# Shaping a minibinder against a YgiT-type zinc finger protein

Our target was a bacterial YgiT-type zinc finger protein, possibly just one domain of it. Its binding site combined a helical face, a stretch of strand and neighboring loops, including the start of the chain.

Target sequence: MKCIICHGDNIQMTMIQETLKIENDLVYVPISIPVCRNCGERYYDRKTMRFLEQLYQTLRKEKQMNLQEIGKILLYSCDNVQSELNQIRSHL

We began with a 68-residue minibinder: SMYTRRYVRQGLKFAKAGALTKELAEEYRLELEEMKRNPDFRKELKNEEFRKSVEELERFIERVMRAN

Predicted structure:
């Protein structure tokens, strides 16, 4: 099959980390799906899409034992961003 | 939901690339019928942009299914 985006002939089963965003959490789901190795287009069949939907709904209601915490999501102070950008241009 | 929006977007990509076969179109048609039975999907259709995407995909499917 040729890629529907770039028309390349290099679509291979590839392990990817599908990202589910649940409130302020990111959940990475390792799945093996066809991926165009030229442009990165991912191909999802009905089974994979339904699995991801069911998993999303389960995790939204309550988290399960199959999760491992691997990091944190942090927010940089928005008050500092503009001030710090201005300081860079102001310092000679 | 993530599933429904991504599924519709992928279907449109296949259709616009001229890669929507009768077999694939029938799969999308059946899944869209199942999605419409879900009240959450009906709520998502209130979003005009998503609703237009679903309608566009349905028009592609109908054209492919009518072709001999």
């Amino acid at each position: 099959m040729k890629c529907i985006i770039c028309h390349g002939d290099n679509i291979q089963m590839t392990m990817i980390q599908e990202t589910l965003k649940i409130e302020n959490d990111l959940v990475y789901v390792p799945i093996s799906i066809p991926v165009c190795r030229n442009c990165g287009e991912r191909y999802y069949d009905r089974k994979t899409m339904r699995f991801l939907e069911q998993l999303y709904q389960t995790l939204r209601k309550e988290k399960q034992m199959n999760l491992q915490e691997i990091g944190k999501i942090l927010l940089y102070s928005c008050d500092n961003v503009q001030s710090e950008l201005n300081q860079i241009r102001s310092h000679l | 939901s993530m599933y429904t929006r991504r599924y519709v977007r992928q279907g449109l990509k296949f259709a616009k690339a001229g890669a929507l076969t009768k077999e694939l179109a029938e799969e999308y048609r059946l899944e869209l019928e199942e999605m419409k039975r879900n009240p959450d999907f009906r709520k998502e259709l209130k979003n005009e942009e998503f609703r237009k995407s679903v309608e566009e995909l349905e028009r592609f499917i109908e054209r492919v299914m009518r072709a001999n």

The binder's first helix lay across the site, while its second faced the target's Arg46 and Arg50. Each trial altered the best design so far, which we'll call the template. All the structures and binding effects here came from calculation, not from experiment.

## 1. Gln10Tyr/Lys13Tyr

Gln10Tyr/Lys13Tyr, in the binder's first helix, was computed to be strongly unfavorable. Gln10 had hydrogen-bonded to the backbone of target Tyr44, and Lys13 had formed a salt bridge with target Glu41. The variant could not be placed reliably. Bulky rings may have suited these polar contacts poorly, though neither change was tested alone.

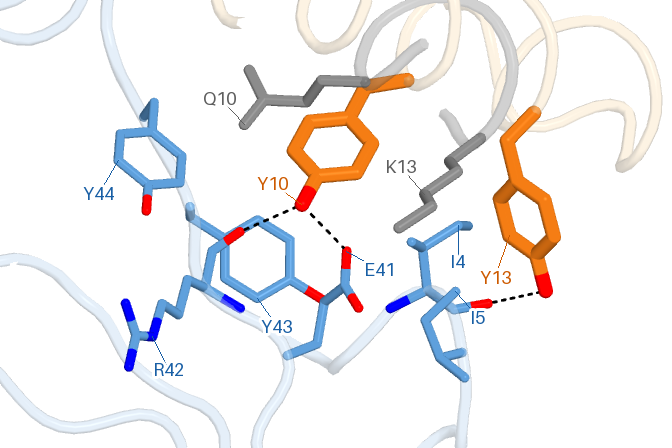
Gln10Tyr/Lys13Tyr near target Glu41 and Tyr44, with old side chains in gray, new ones in orange and target residues in blue. Only one of the repeated predictions is pictured each time, with dashes for its possible hydrogen bonds; only those that persist from model to model count as bonds in the text.

## 2. Leu30Ala

With Leu30Ala, in the second helix, the prediction hardly moved. Leucine had made no lasting contact with the target, and alanine only grazed target Arg46, so there was apparently little to lose. The template stayed.

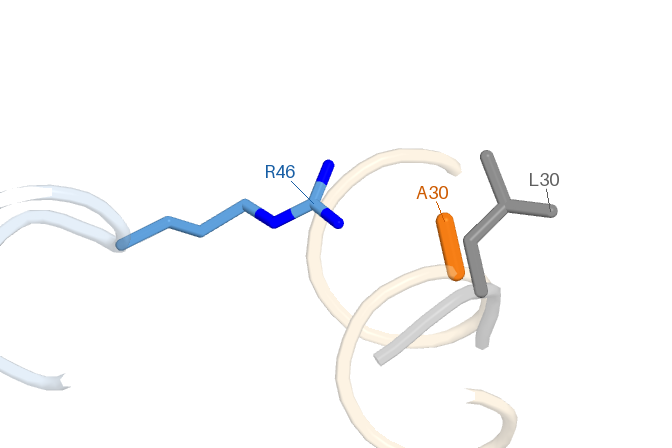
Leu30Ala beside target Arg46.

## 3. Gln10Glu

Gln10Glu came out level with the template and was not kept. Glutamate, similar in shape to glutamine, preserved the hydrogen bond to target Tyr44's backbone and added packing against target Met49. Elsewhere, binder Lys13 gained contacts while binder Glu31 lost its packing on target Arg46.

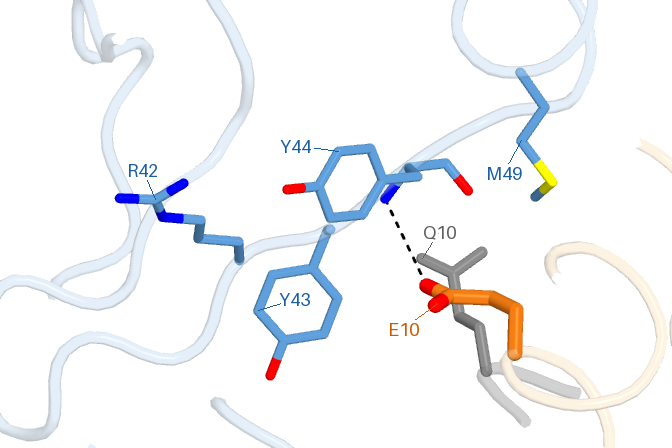
Gln10Glu with target Tyr44 and Met49.

## 4. Ser1Thr

The predicted effect of Ser1Thr, at the binder's tip, was neutral. Serine's hydrogen bond to target Glu53 gave way to packing against the same residue, seemingly an even trade. Serine remained.

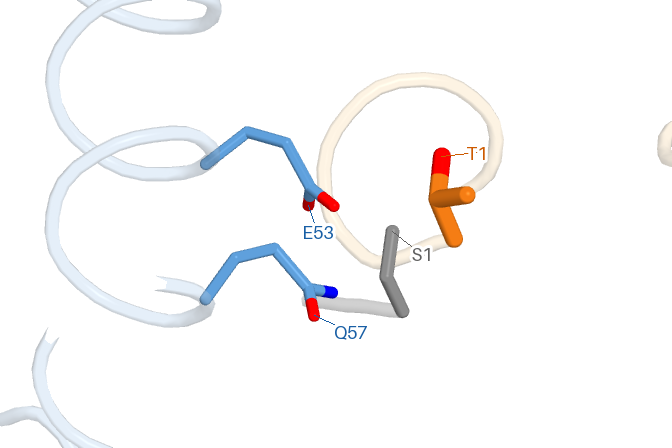
Ser1Thr near target Glu53 and Gln57.

## 5. Phe14Leu

The Phe14Leu variant was expected to be a weaker binder. From the first helix, phenylalanine had rested against the target's Met1, Ile4 and Tyr43; with leucine, the binding arrangement became uncertain. This greasy patch probably needed a broad ring, and hydrophobicity alone was not enough.

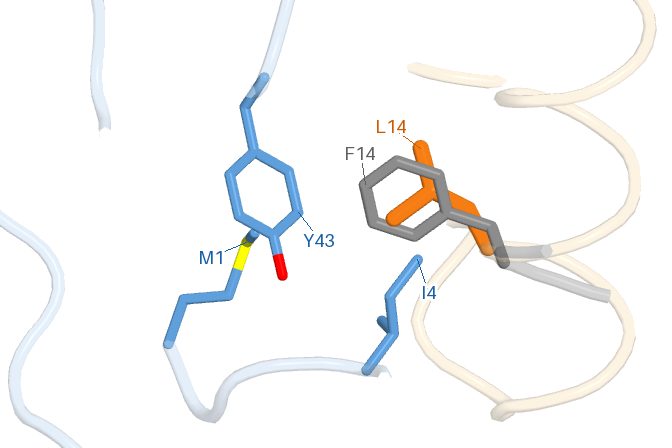
Phe14Leu among target Met1, Ile4 and Tyr43.

## 6. Met2Ile

The calculation was indifferent to Met2Ile, at the start of the first helix. Methionine had only brushed the target's Thr19, Leu20, Leu52 and Glu53, and isoleucine found no consistent partner. Losing such marginal contacts seemed to cost little, and the template stood.

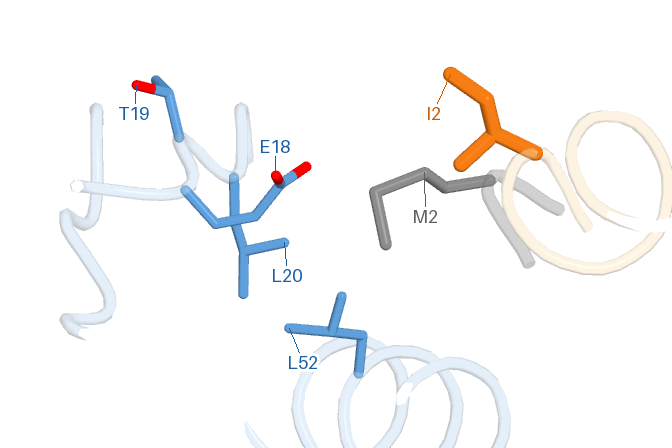
Met2Ile near target Thr19, Leu20 and Leu52.

## 7. Glu31Arg

Glu31Arg came out behind in the prediction. This second-helix glutamate had packed against target Arg46 and formed salt bridges with both Arg46 and Arg50. Reversing its charge presumably turned attraction into repulsion, and no dependable model of the complex emerged.

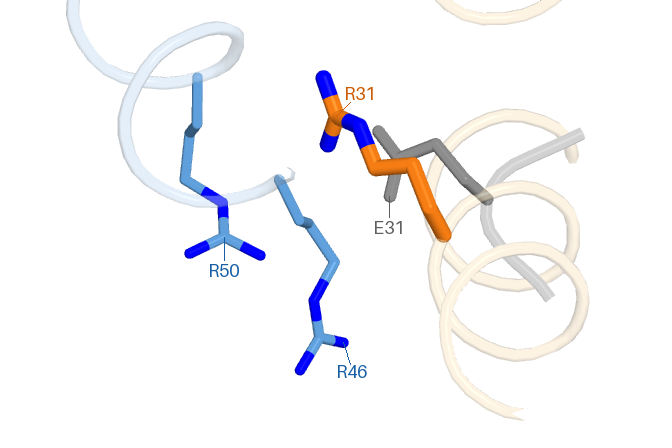
Glu31Arg facing target Arg46 and Arg50.

## 8. Met2Pro

Met2Pro was favored by the calculation and became the template. Where methionine had skimmed the surface, proline packed against target Tyr56, as did the binder's Ser1 and Tyr3. Proline fits well at the start of a helix and stacks readily on aromatic rings, which may explain why it helped where isoleucine had not.

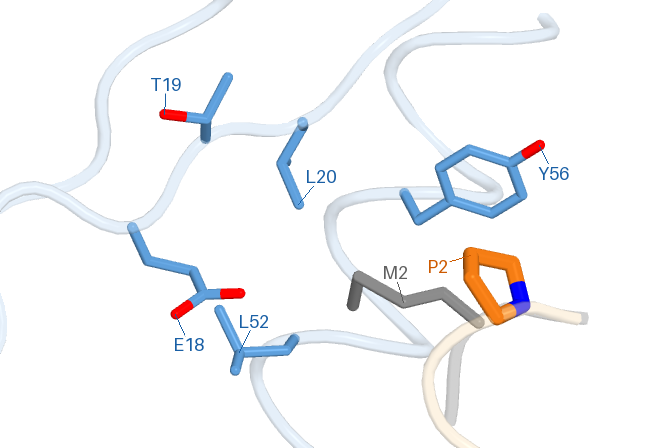
Met2Pro with target Leu20, Leu52 and Tyr56.

## 9. Glu31Asp

For Glu31Asp, the predicted effect was negative. Aspartate still lay against target Arg46 but lost the salt bridges to Arg46 and Arg50, although binder Glu34 picked up one with Arg50. The charge was unchanged, so a side chain one carbon shorter probably lacked the reach.

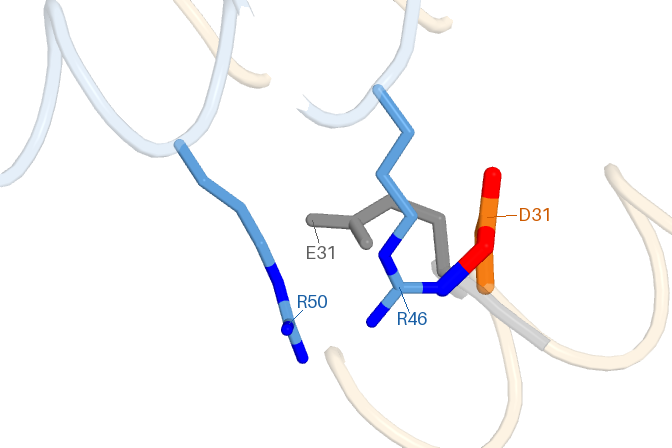
Glu31Asp opposite target Arg46 and Arg50.

## 10. Leu30Phe

Leu30Phe was computed to be unfavorable. Both leucine and phenylalanine made only glancing contact with target Arg46, so the contacts offered no explanation.

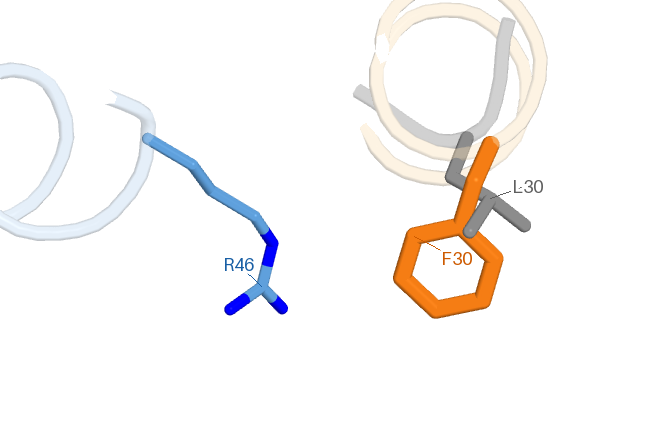
Leu30Phe next to target Arg46.

## 11. Ala19Gln/Met35Gln

The Ala19Gln/Met35Gln variant was expected to be a stronger binder, and both changes joined the template. In the loop after the first helix, alanine had scarcely reached target Ile4, whereas glutamine packed against target Lys2 and hydrogen-bonded to its backbone. Position 35, in the second helix, had no regular target contact before or after. The new bond was a plausible cause, but the pair was never separated.

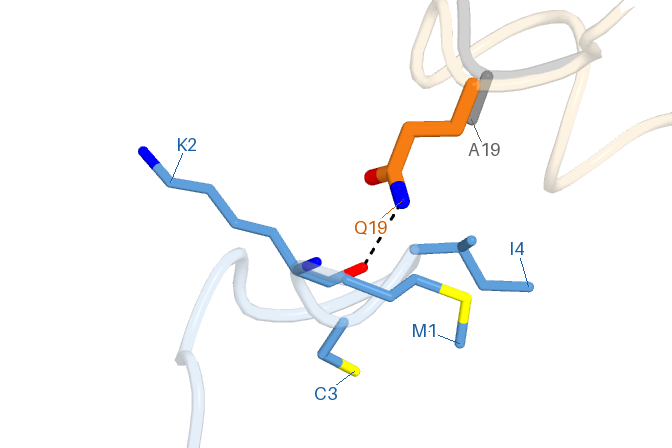
Ala19Gln beside target Lys2 and Ile4.

## 12. Leu30Phe/Glu34Asp

Leu30Phe/Glu34Asp, both in the second helix, was disfavored by the calculation. Phenylalanine now packed against target Arg46 and aspartate formed a salt bridge with target Arg50, where the old residues had made only light contact. Those gains did not explain the outcome. Since Leu30Phe had already fallen behind alone, we could not pin the loss on Glu34Asp.

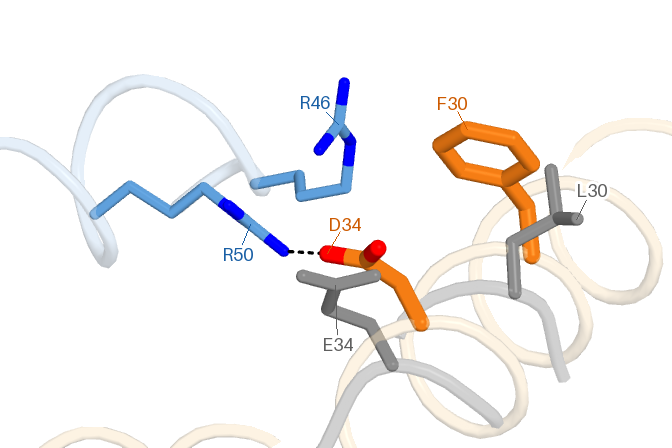
Leu30Phe/Glu34Asp with target Arg46 and Arg50.

## 13. Arg6Leu

Arg6Leu came out ahead in the prediction and was carried forward. This first-helix arginine had formed a salt bridge with target Glu18 and a hydrogen bond with target Tyr44; leucine kept only the packing on Tyr44. But binder Tyr3 now settled against Glu18, and the backbones of binder Tyr3 and Thr4 gained hydrogen bonds to target Glu53. The smaller side chain may have let the helix seat better, outweighing the lost salt bridge.

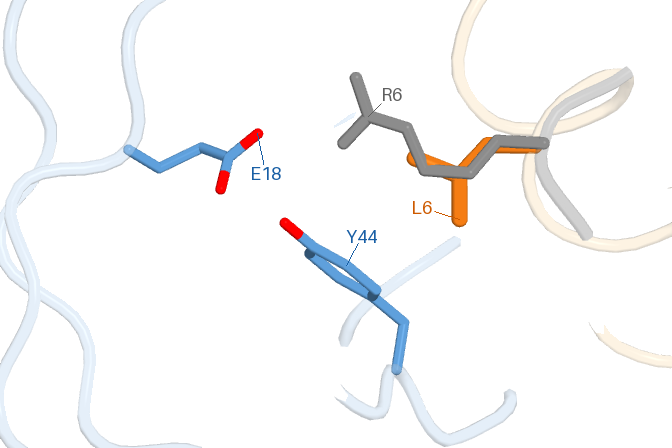
Arg6Leu between target Glu18 and Tyr44.

## 14. Tyr3Asp/Phe14His

The predicted effect of Tyr3Asp/Phe14His was strongly negative. Binder Tyr3 had hydrogen-bonded to target Glu18 and packed against the target's Glu18, Leu20, Leu52 and Glu53, while binder Phe14 had covered the patch around target Ile4. The variant's position on the target was left in doubt. An acid between two glutamates and a polar ring on a greasy patch could each have hurt.

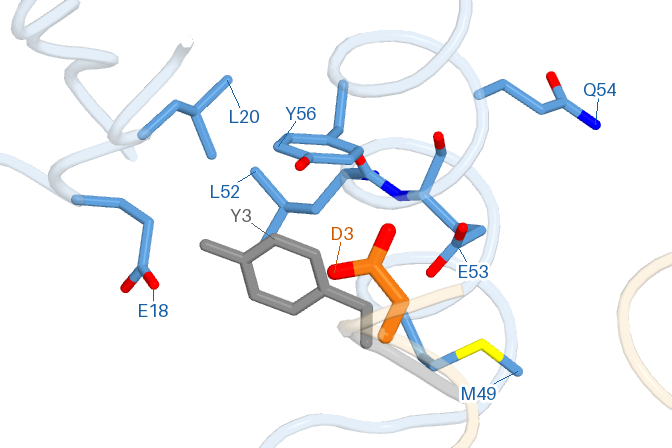
Tyr3Asp laid onto the earlier design's pose, with target Glu18, Leu20, Leu52 and Glu53.

## 15. Lys13Arg/Gln19Phe

Lys13Arg/Gln19Phe fell far behind in the prediction. Like lysine, arginine packed against target Ile4 and Ile5 and paired with target Glu41. Phenylalanine lay against target Lys2 and Ile4, but its side chain could not supply glutamine's hydrogen bond to the Lys2 backbone. That loss may have mattered, though it did not clearly account for so large a drop, and neither change was isolated.

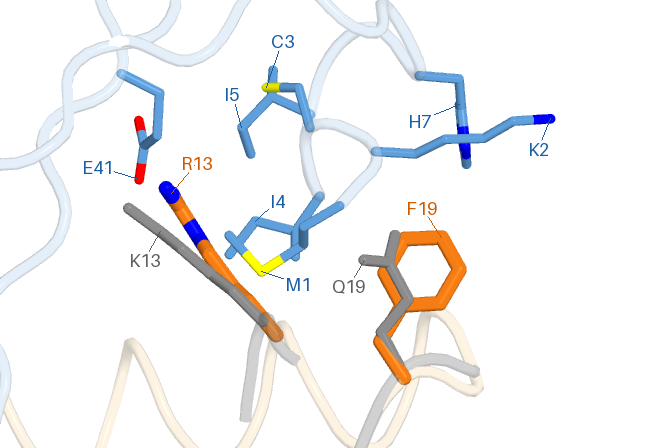
Lys13Arg/Gln19Phe near target Lys2, Ile4, Ile5 and Glu41.

## 16. Glu31Leu/Glu34Arg

The Glu31Leu/Glu34Arg variant was expected to be a much weaker binder. In the template, each glutamate formed salt bridges with the target's Arg46 and Arg50, and neither replacement held on to the target. The backbone bonds from binder Tyr3 and Thr4 to target Glu53 also disappeared. Removing both acids and adding a positive charge probably left the second helix mismatched to these arginines.

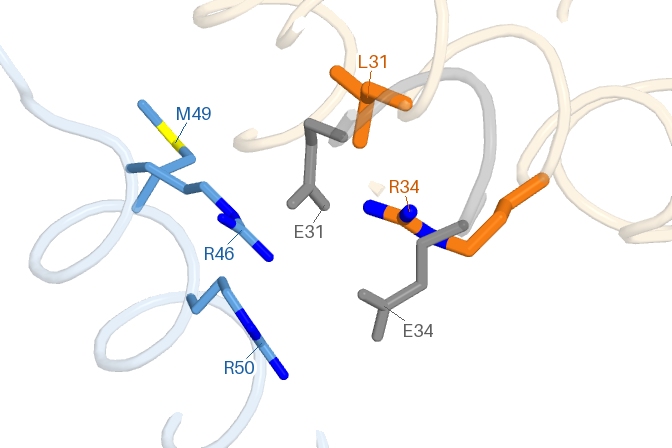
Glu31Leu/Glu34Arg facing target Arg46, Met49 and Arg50.

## What this target wants

The best design came from trial 13 and carried Met2Pro/Arg6Leu/Ala19Gln/Met35Gln. It was predicted to be a much stronger binder than the starting design, with a confidently modelled interface.

Final sequence: SPYTRLYVRQGLKFAKAGQLTKELAEEYRLELEEQKRNPDFRKELKNEEFRKSVEELERFIERVMRAN

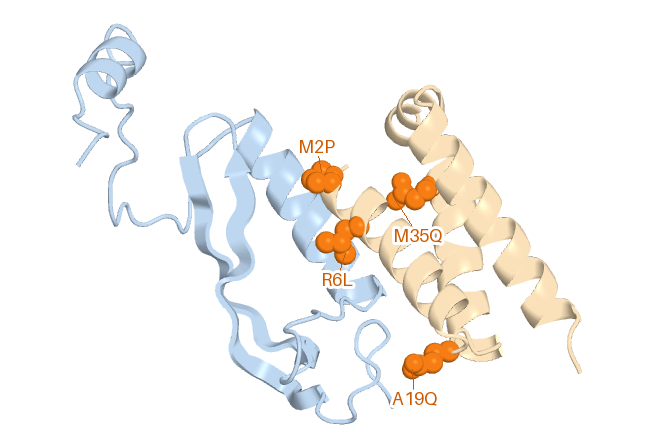
The final complex, with the target in pale blue, the binder in pale orange and side chains that differ from the start as orange spheres.

At the binder's front end, the predictions favored proline at position 2 against target Tyr56, and leucine over arginine at 6 against target Tyr44. The best model also seated binder Tyr3 by target Leu20 and Leu52, offered backbone hydrogen bonds to target Glu53, and packed binder Tyr7, never varied, against target Arg46 and Met49.

Further along, they favored phenylalanine at 14 on the target's Met1, Ile4 and Tyr43. Glutamine or glutamate served at 10 to bond with target Tyr44's backbone. Lysine at 13, paired with target Glu41, and glutamine at 19, bonded to target Lys2's backbone, also looked worth keeping, although that evidence came from paired changes.

On the second helix, the predictions favored a full-length glutamate at 31 facing target Arg46 and Arg50, with Glu34 alongside in the best model. They argued against shortening Glu31 or reversing its charge, swapping Phe14 for leucine, or putting phenylalanine at 30. Less directly, they warned against an acid at 3 and aromatic replacements at 10, 13 and 19.